Designing a minibinder against a DUF4183 domain-containing protein

The target, a DUF4183 domain-containing protein from Candidatus Scalindua sp., had this sequence: MARVDVLGQLTSDEILIIQAIEAGTYFIEGGVPTGVINDANVTFTLAGTPAPAASLAVYVNGQRMKITEDYTLSGNTLTMDVAPQVGDILQVDYRVDPT

The starting binder, 65 residues long, was: SLSKKEKKRLFRQLVKKHGLIGTPHFYFELDFENNKIIFEAYNYPEKEFEKISKLAEELYKKYIQ

This is the structural model for those sequences.
Amino acid sequence: MARVDVLGQLTSDEILIIQAIEAGTYFIEGGVPTGVINDANVTFTLAGTPAPAASLAVYVNGQRMKITEDYTLSGNTLTMDVAPQVGDILQVDYRVDPT
Amino acid sequence: SLSKKEKKRLFRQLVKKHGLIGTPHFYFELDFENNKIIFEAYNYPEKEFEKISKLAEELYKKYIQ
Repeated sequence: MARVDVLGQLTSDEILIIQAIEAGTYFIEGGVPTGVINDANVTFTLAGTPAPAASLAVYVNGQRMKITEDYTLSGNTLTMDVAPQVGDILQVDYRVDPT
Repeated sequence: SLSKKEKKRLFRQLVKKHGLIGTPHFYFELDFENNKIIFEAYNYPEKEFEKISKLAEELYKKYIQ
């Protein structure tokens, strides 16, 4: 039997689902990190902080990079092992905390 | 011969030079252990995927393998 809550006729389970959606993980798809692409700079800043950090996927010209081998992440700071060259396309996908 | 890091860097330059730059919906990884390139795609046109993946494999074979 379904349980009914009087917060606008929503159940407590439905309220929790709505709260999870509103507070849920946002997906950043095709994000462009801030930083100069000049064959020298390895440090880039993400618009948000990946949460969990493992959600971060990094692509250079569509080639997926590997954490530790090709980059590291600290907070919202992305450090590339090899600096992207002029004309490279650096893109990222990640989840962020809703707040 | 080129190191793994040099091969990764070279391939990024090759795909850029040949206009085969991927997107979050279509990307590739280099698998040096098995000497192949791996493609993944979602919400990406099948015919374009086949065209681009074939061209990327030709570049991998010619310059990386």

The target site comprised strand residues Glu29, Gly30, Tyr59, Val60, Gln91 and Asp93, together with loop residues Asp39, Asn61 to Met65, Glu69, Asp70, Asp81, Val82 and Gln85 to Ile89. Every structure and outcome here reflects how a structure prediction model saw the interface, and none was measured in a laboratory. Each variant was built from the running best and compared with it. Mutations always refer to the binder.

The first variant carried Lys4Tyr, in the first helix. The starting binder could not be placed reliably on the target, so Lys4 had no known partners. The variant ranked lower. Its position was equally uncertain, leaving no contacts to explain the result.

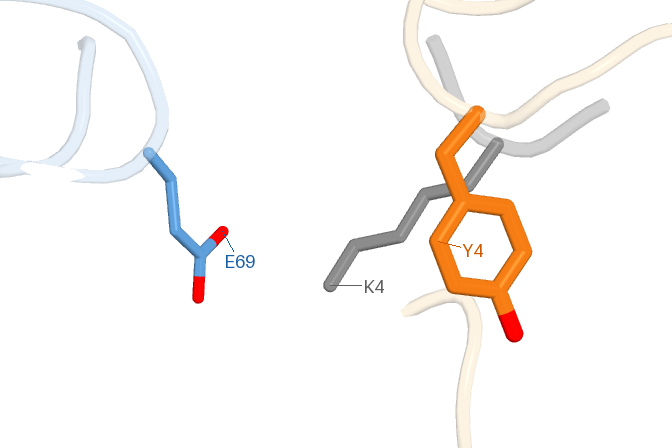
Lys4Tyr is shown near target Glu69, with the old side chain gray, the new one orange and target residues blue. Throughout, dashed lines are the polar contacts of just the one model drawn; some don't hold up in repeat predictions, and the text doesn't count them.

Arg12Lys and Gln13Leu changed neighboring residues of that helix, neither with established contacts. The pair was computed to be unfavorable. Keeping a positive charge at 12 while making 13 hydrophobic did not settle the binder on the target.

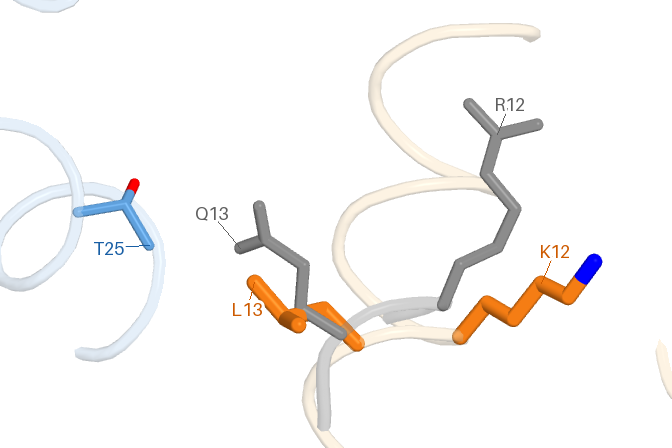
Arg12Lys and Gln13Leu appear with target Thr25, the old binder laid onto the new pose.

Tyr27Phe and Leu30Lys altered the first strand, whose partners were also unknown. This variant ranked lower. It had lost a hydroxyl and gained a charge, but without a dependable pose neither effect could be traced.

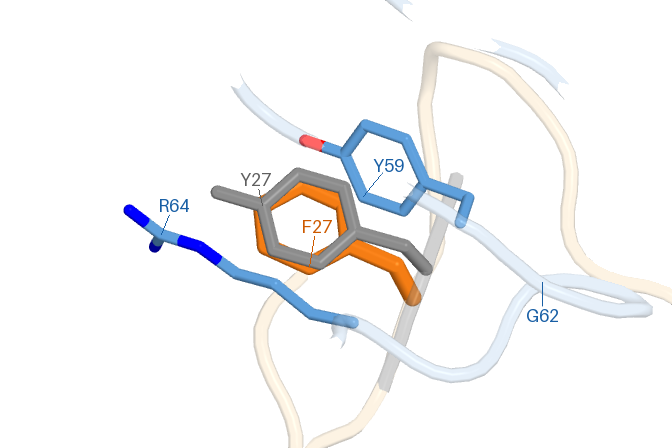
Tyr27Phe is drawn with target Tyr59, Gly62 and Arg64.

Ile21His put a polar ring in place of a hydrophobic loop residue with no assigned contacts. It was predicted to destabilize the complex, whose geometry stayed unresolved.

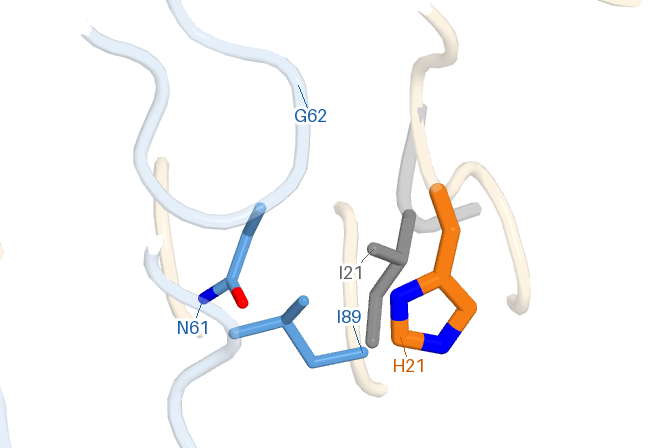
Ile21His is shown with target Asn61, Gly62 and Ile89.

Lys8Ile and Tyr27Asp combined a helix position with a strand position, both without known partners. The computed effect was unfavorable. Again no trustworthy interface emerged to suggest why.

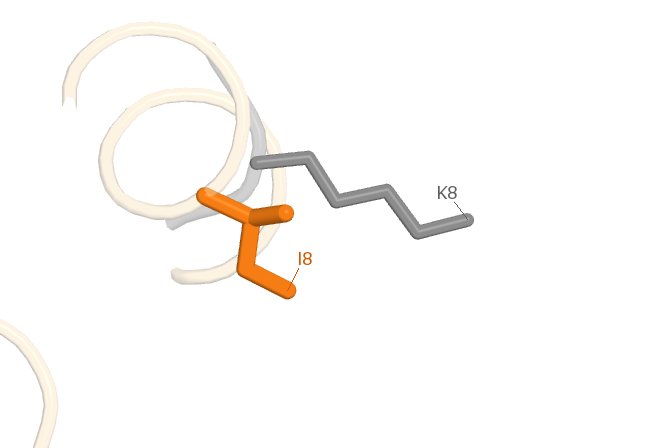
Lys8Ile is shown with the old binder laid onto the new pose and no target residue close enough to draw.

Lys8His and Phe11Ser replaced a charged and an aromatic residue of the first helix, which had yet to be located on the target. Together they ranked lower, and the placement remained uncertain.

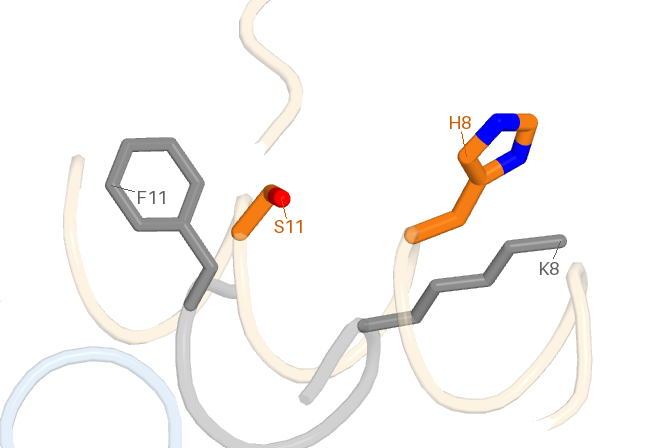
Lys8His and Phe11Ser appear with the old binder laid onto the new pose and no target residue within drawing range.

Lys5Glu, in the first helix, and Tyr42Glu, in a loop, added negative charge where no contacts had been established. They were predicted to destabilize the complex. Repulsion from the site's acidic residues was conceivable, but there was no reliable pose to support the idea.

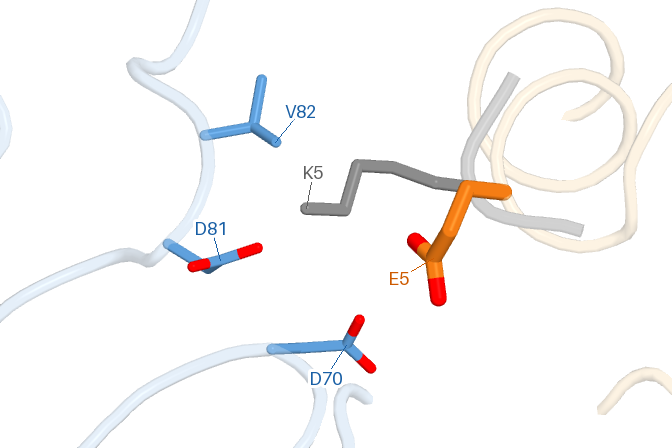
Lys5Glu is drawn with target Asp70, Asp81 and Val82.

Arg12Ile and Lys16Arg changed residues one turn apart in the first helix, again without known partners. The pair ranked higher and became the running best, now with a credible pose. Ile12 lay against target Val60, Gln63 and Met65 and made a hydrogen bond to Asn61 involving the backbone. Arg16 hydrogen-bonded to target Gln85, rested on Gly87 and formed a salt bridge with Asp88. Isoleucine probably suited the small hydrophobic patch, while arginine's broad charged tip could serve several polar partners. Because they arrived together, neither could be credited alone.

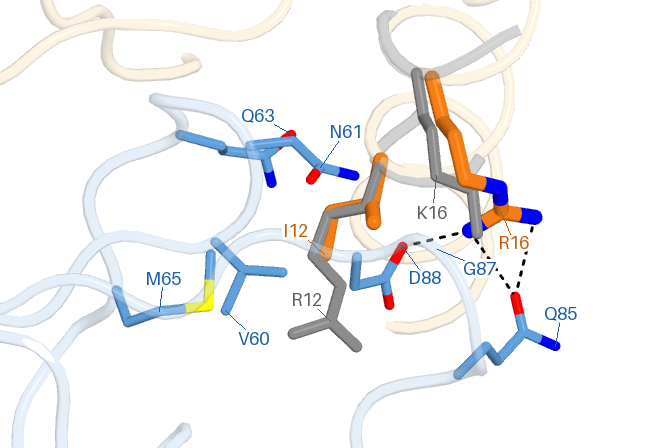
Arg12Ile and Lys16Arg are shown with target Val60, Asn61, Gln63, Met65, Gln85, Gly87 and Asp88.

Ile21Ser shortened the loop residue that now touched target Asn61 and Ile89. It was computed to be unfavorable, and the pose became unreliable again. Serine was probably too small and polar to cover Ile89. Histidine's earlier result also fitted a preference for a nonpolar side chain here.

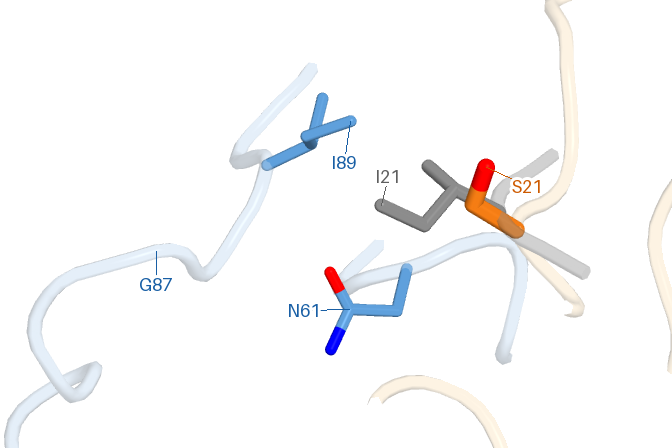
Ile21Ser appears with target Asn61, Gly87 and Ile89.

Arg9Gln and Leu30Tyr replaced a helix residue touching target Val82 and a strand residue touching Gln63. The variant ranked lower and could no longer be placed with confidence. Lost positive charge, added bulk or both might have been responsible.

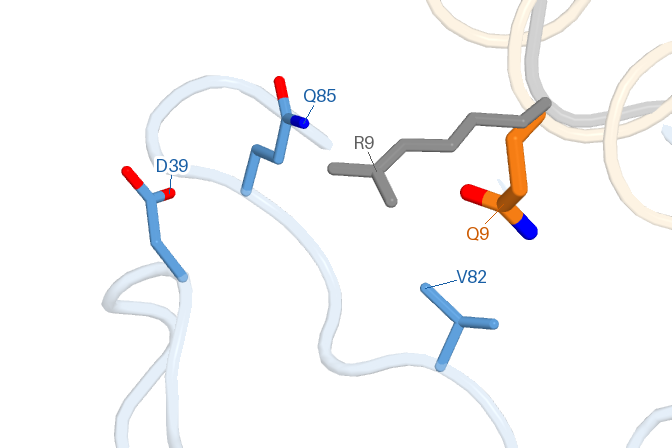
Arg9Gln is drawn with target Asp39, Val82 and Gln85.

Ile52Arg changed a residue of the second helix that had no consistent contact with the target. It was predicted to stabilize the complex by a large margin and was carried forward. Arg52 made no lasting contact either, so direct interactions did not explain the gain. An effect on the binder's own fold or overall charge was possible.

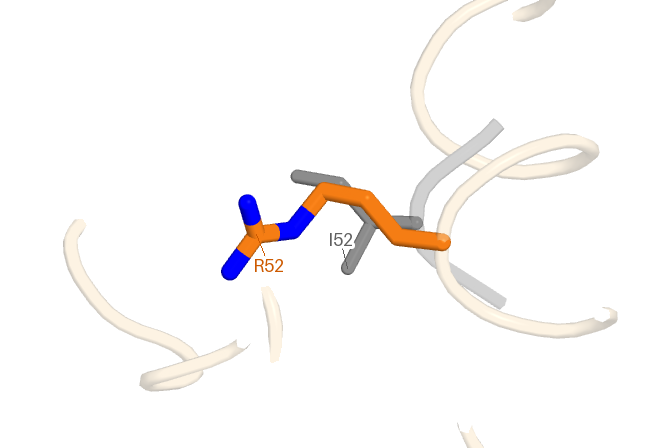
Ile52Arg is shown with no target residue close enough to draw.

Ile12Thr and Tyr42Arg altered the residue covering target Val60, Gln63 and Met65 and a loop residue with no persistent partner. The combination was computed to be unfavorable. Thr12 kept Val60, Gln63 and the hydrogen bond to Asn61 but lost Met65. Arg42 formed salt bridges with target Glu29 and Asp93, while binder Lys5 gained contact with Val82, and Arg9 and Gln13 with Gln85. Poorer cover of the hydrophobic patch may have outweighed these additions, although Arg42 could have carried a cost of its own.

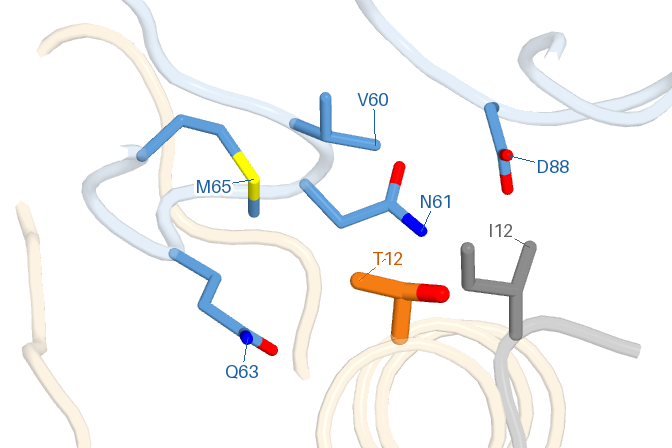
Ile12Thr appears with target Val60, Asn61, Gln63, Met65 and Asp88.

Ile21Met and Leu30Tyr changed the loop residue against target Asn61 and Ile89 and the strand residue against Gln63. This pair ranked lower. Both new side chains kept those partners. Binder Lys8 exchanged a backbone hydrogen bond to target Gln63 for simple contact, Ile12 settled against Asn61, and Gln13 reached Gln85. These small shifts offered no clear explanation, though methionine and tyrosine may have fitted less snugly.

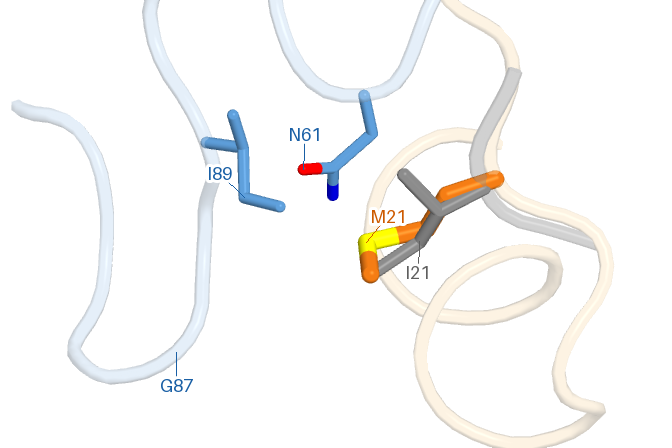
Ile21Met is drawn with target Asn61, Gly87 and Ile89.

Ile12Met and Gly22Ala replaced the isoleucine on the Val60, Gln63 and Met65 patch and a loop glycine whose backbone hydrogen-bonded to that of target Asn61. The predicted destabilization was large. Met12 kept Val60 and its bond to Asn61 but lost Gln63 and Met65. Ala22 touched Asn61 without the backbone bond, and binder Lys8 lost its bond to Gln63. The loop may have needed glycine's conformational freedom, and the patch a compact, branched side chain, but the two effects were not separated.

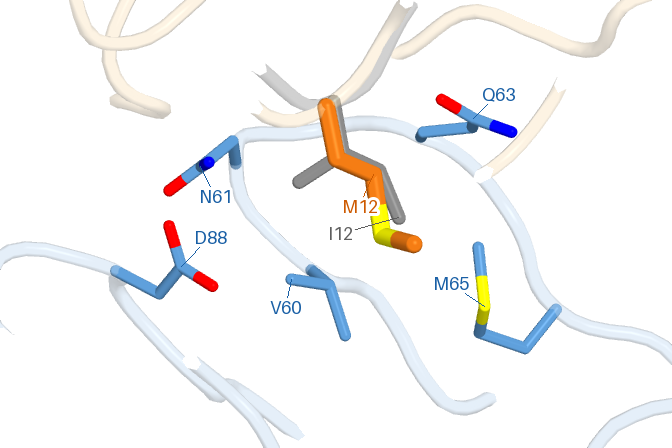
Ile12Met is shown with target Val60, Asn61, Gln63, Met65 and Asp88.

Arg9Glu and Leu30Met changed the residues touching target Val82 and Gln63, respectively. The variant ranked far lower. Glu9 still met Val82, whereas Met30 only grazed Gln63. Reversing a charge near target Asp39 plausibly introduced repulsion. That reading fitted the earlier glutamine variant, which also lacked the positive charge, although position 30 changed both times.

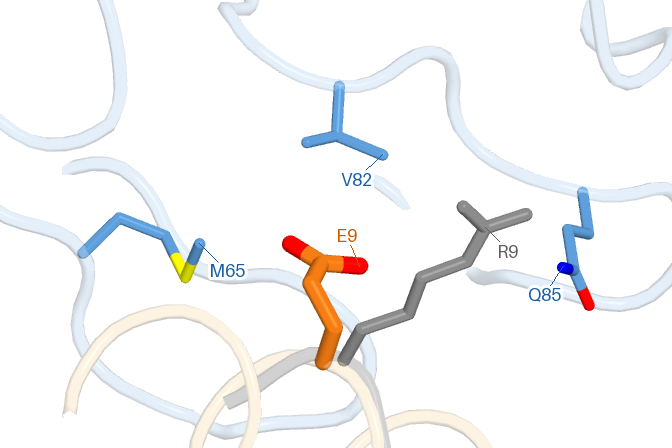
Arg9Glu appears with target Met65, Val82 and Gln85.

Phe11Met and Ala56Lys replaced a first-helix residue lying against target Gln63 and a second-helix residue with no regular target contact. They were computed to be favorable and joined the running best. Met11 only brushed Gln63, and Lys56 found no stable partner. Binder Lys5, Ile12 and Gln13 gained contacts with target Val82, Asn61 and Gln85, respectively. Meanwhile, binder Lys4 lost its salt bridge to Glu69, and Lys8 and Leu30 lost their backbone bond and contact, respectively, with Gln63. The helix may have reseated itself, or the extra positive charge may have helped. The contacts did not settle which mutation mattered.

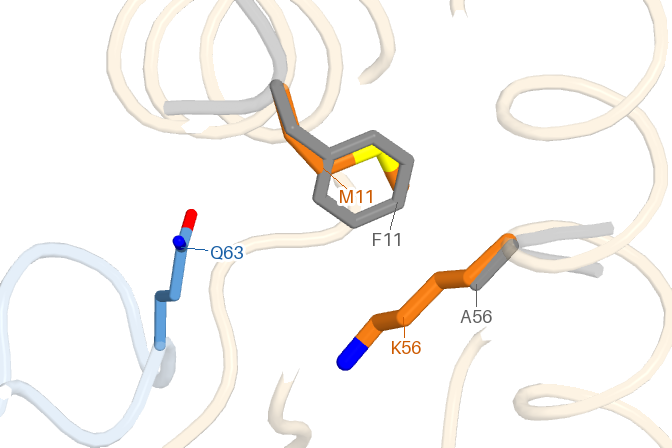
Phe11Met and Ala56Lys are shown with target Gln63.

Gly22Tyr and Phe28Arg changed the glycine bonded to the backbone of target Asn61 and a strand residue that made backbone hydrogen bonds with Gly62 and Arg64 while lying against Gly62 and Gln63. The pair was predicted to destabilize the complex greatly, and no dependable pose remained. Tyrosine probably could not be accommodated where even alanine had lost the backbone bond, and arginine may have disturbed the strand pairing. Either could have been enough.

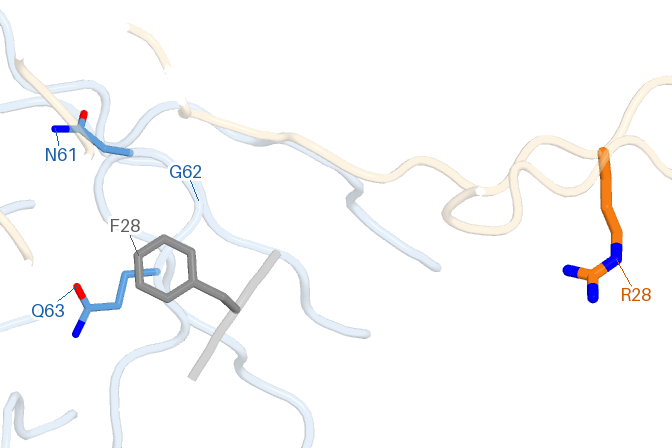
Phe28Arg is drawn with target Asn61, Gly62 and Gln63, the variant laid onto the earlier design's pose.

The overall best design carried Phe11Met, Arg12Ile, Lys16Arg, Ile52Arg and Ala56Lys. It ranked far higher than the start and had a confidently predicted interface. Its sequence was: SLSKKEKKRLMIQLVRKHGLIGTPHFYFELDFENNKIIFEAYNYPEKEFEKRSKLKEELYKKYIQ

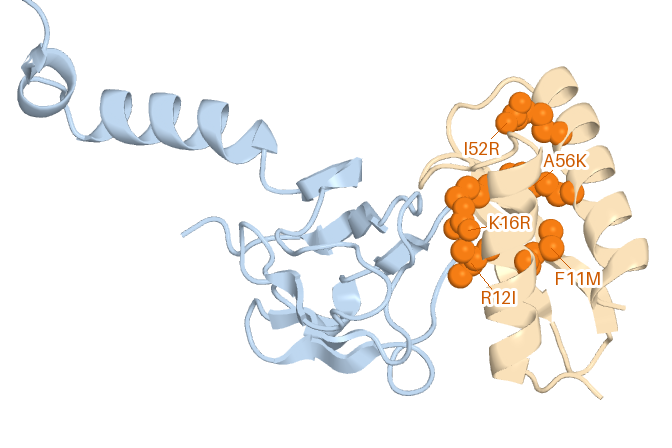
The final complex shows the target in pale blue, the binder in pale orange and the side chains that differ from the start as orange spheres.

The predictions favored a binder that gripped the target's Val60 to Met65 stretch with a helix, a loop and a strand. Position 12 did best with a branched hydrophobic side chain against Val60, Gln63 and Met65, and position 21 with isoleucine against Asn61 and Ile89. Gly22 and Phe28 supplied backbone hydrogen bonds to target Asn61, Gly62 and Arg64. Alongside them, binder Tyr27 lay against Tyr59, Gly62 and Arg64, Pro24 against Tyr59, Gln91 and Asp93, and His25 hydrogen-bonded to target Glu29.

Around this center, the modelled interface favored positive side chains. Binder Lys5 paired with target Asp81, Lys8 with Glu69 and Asp70, Arg9 with Asp39, and Arg16 with Asp88, while Gln13 and Arg16 hydrogen-bonded to Gln85. The best design also had positive residues at 52 and 56, away from the interface, for reasons that remained unclear.

The predictions argued against a small polar residue at 21. More tentatively, since these mutations came in pairs, they argued against acidic residues at 5 or 9, threonine or methionine at 12, anything larger than glycine at 22, and arginine at 28.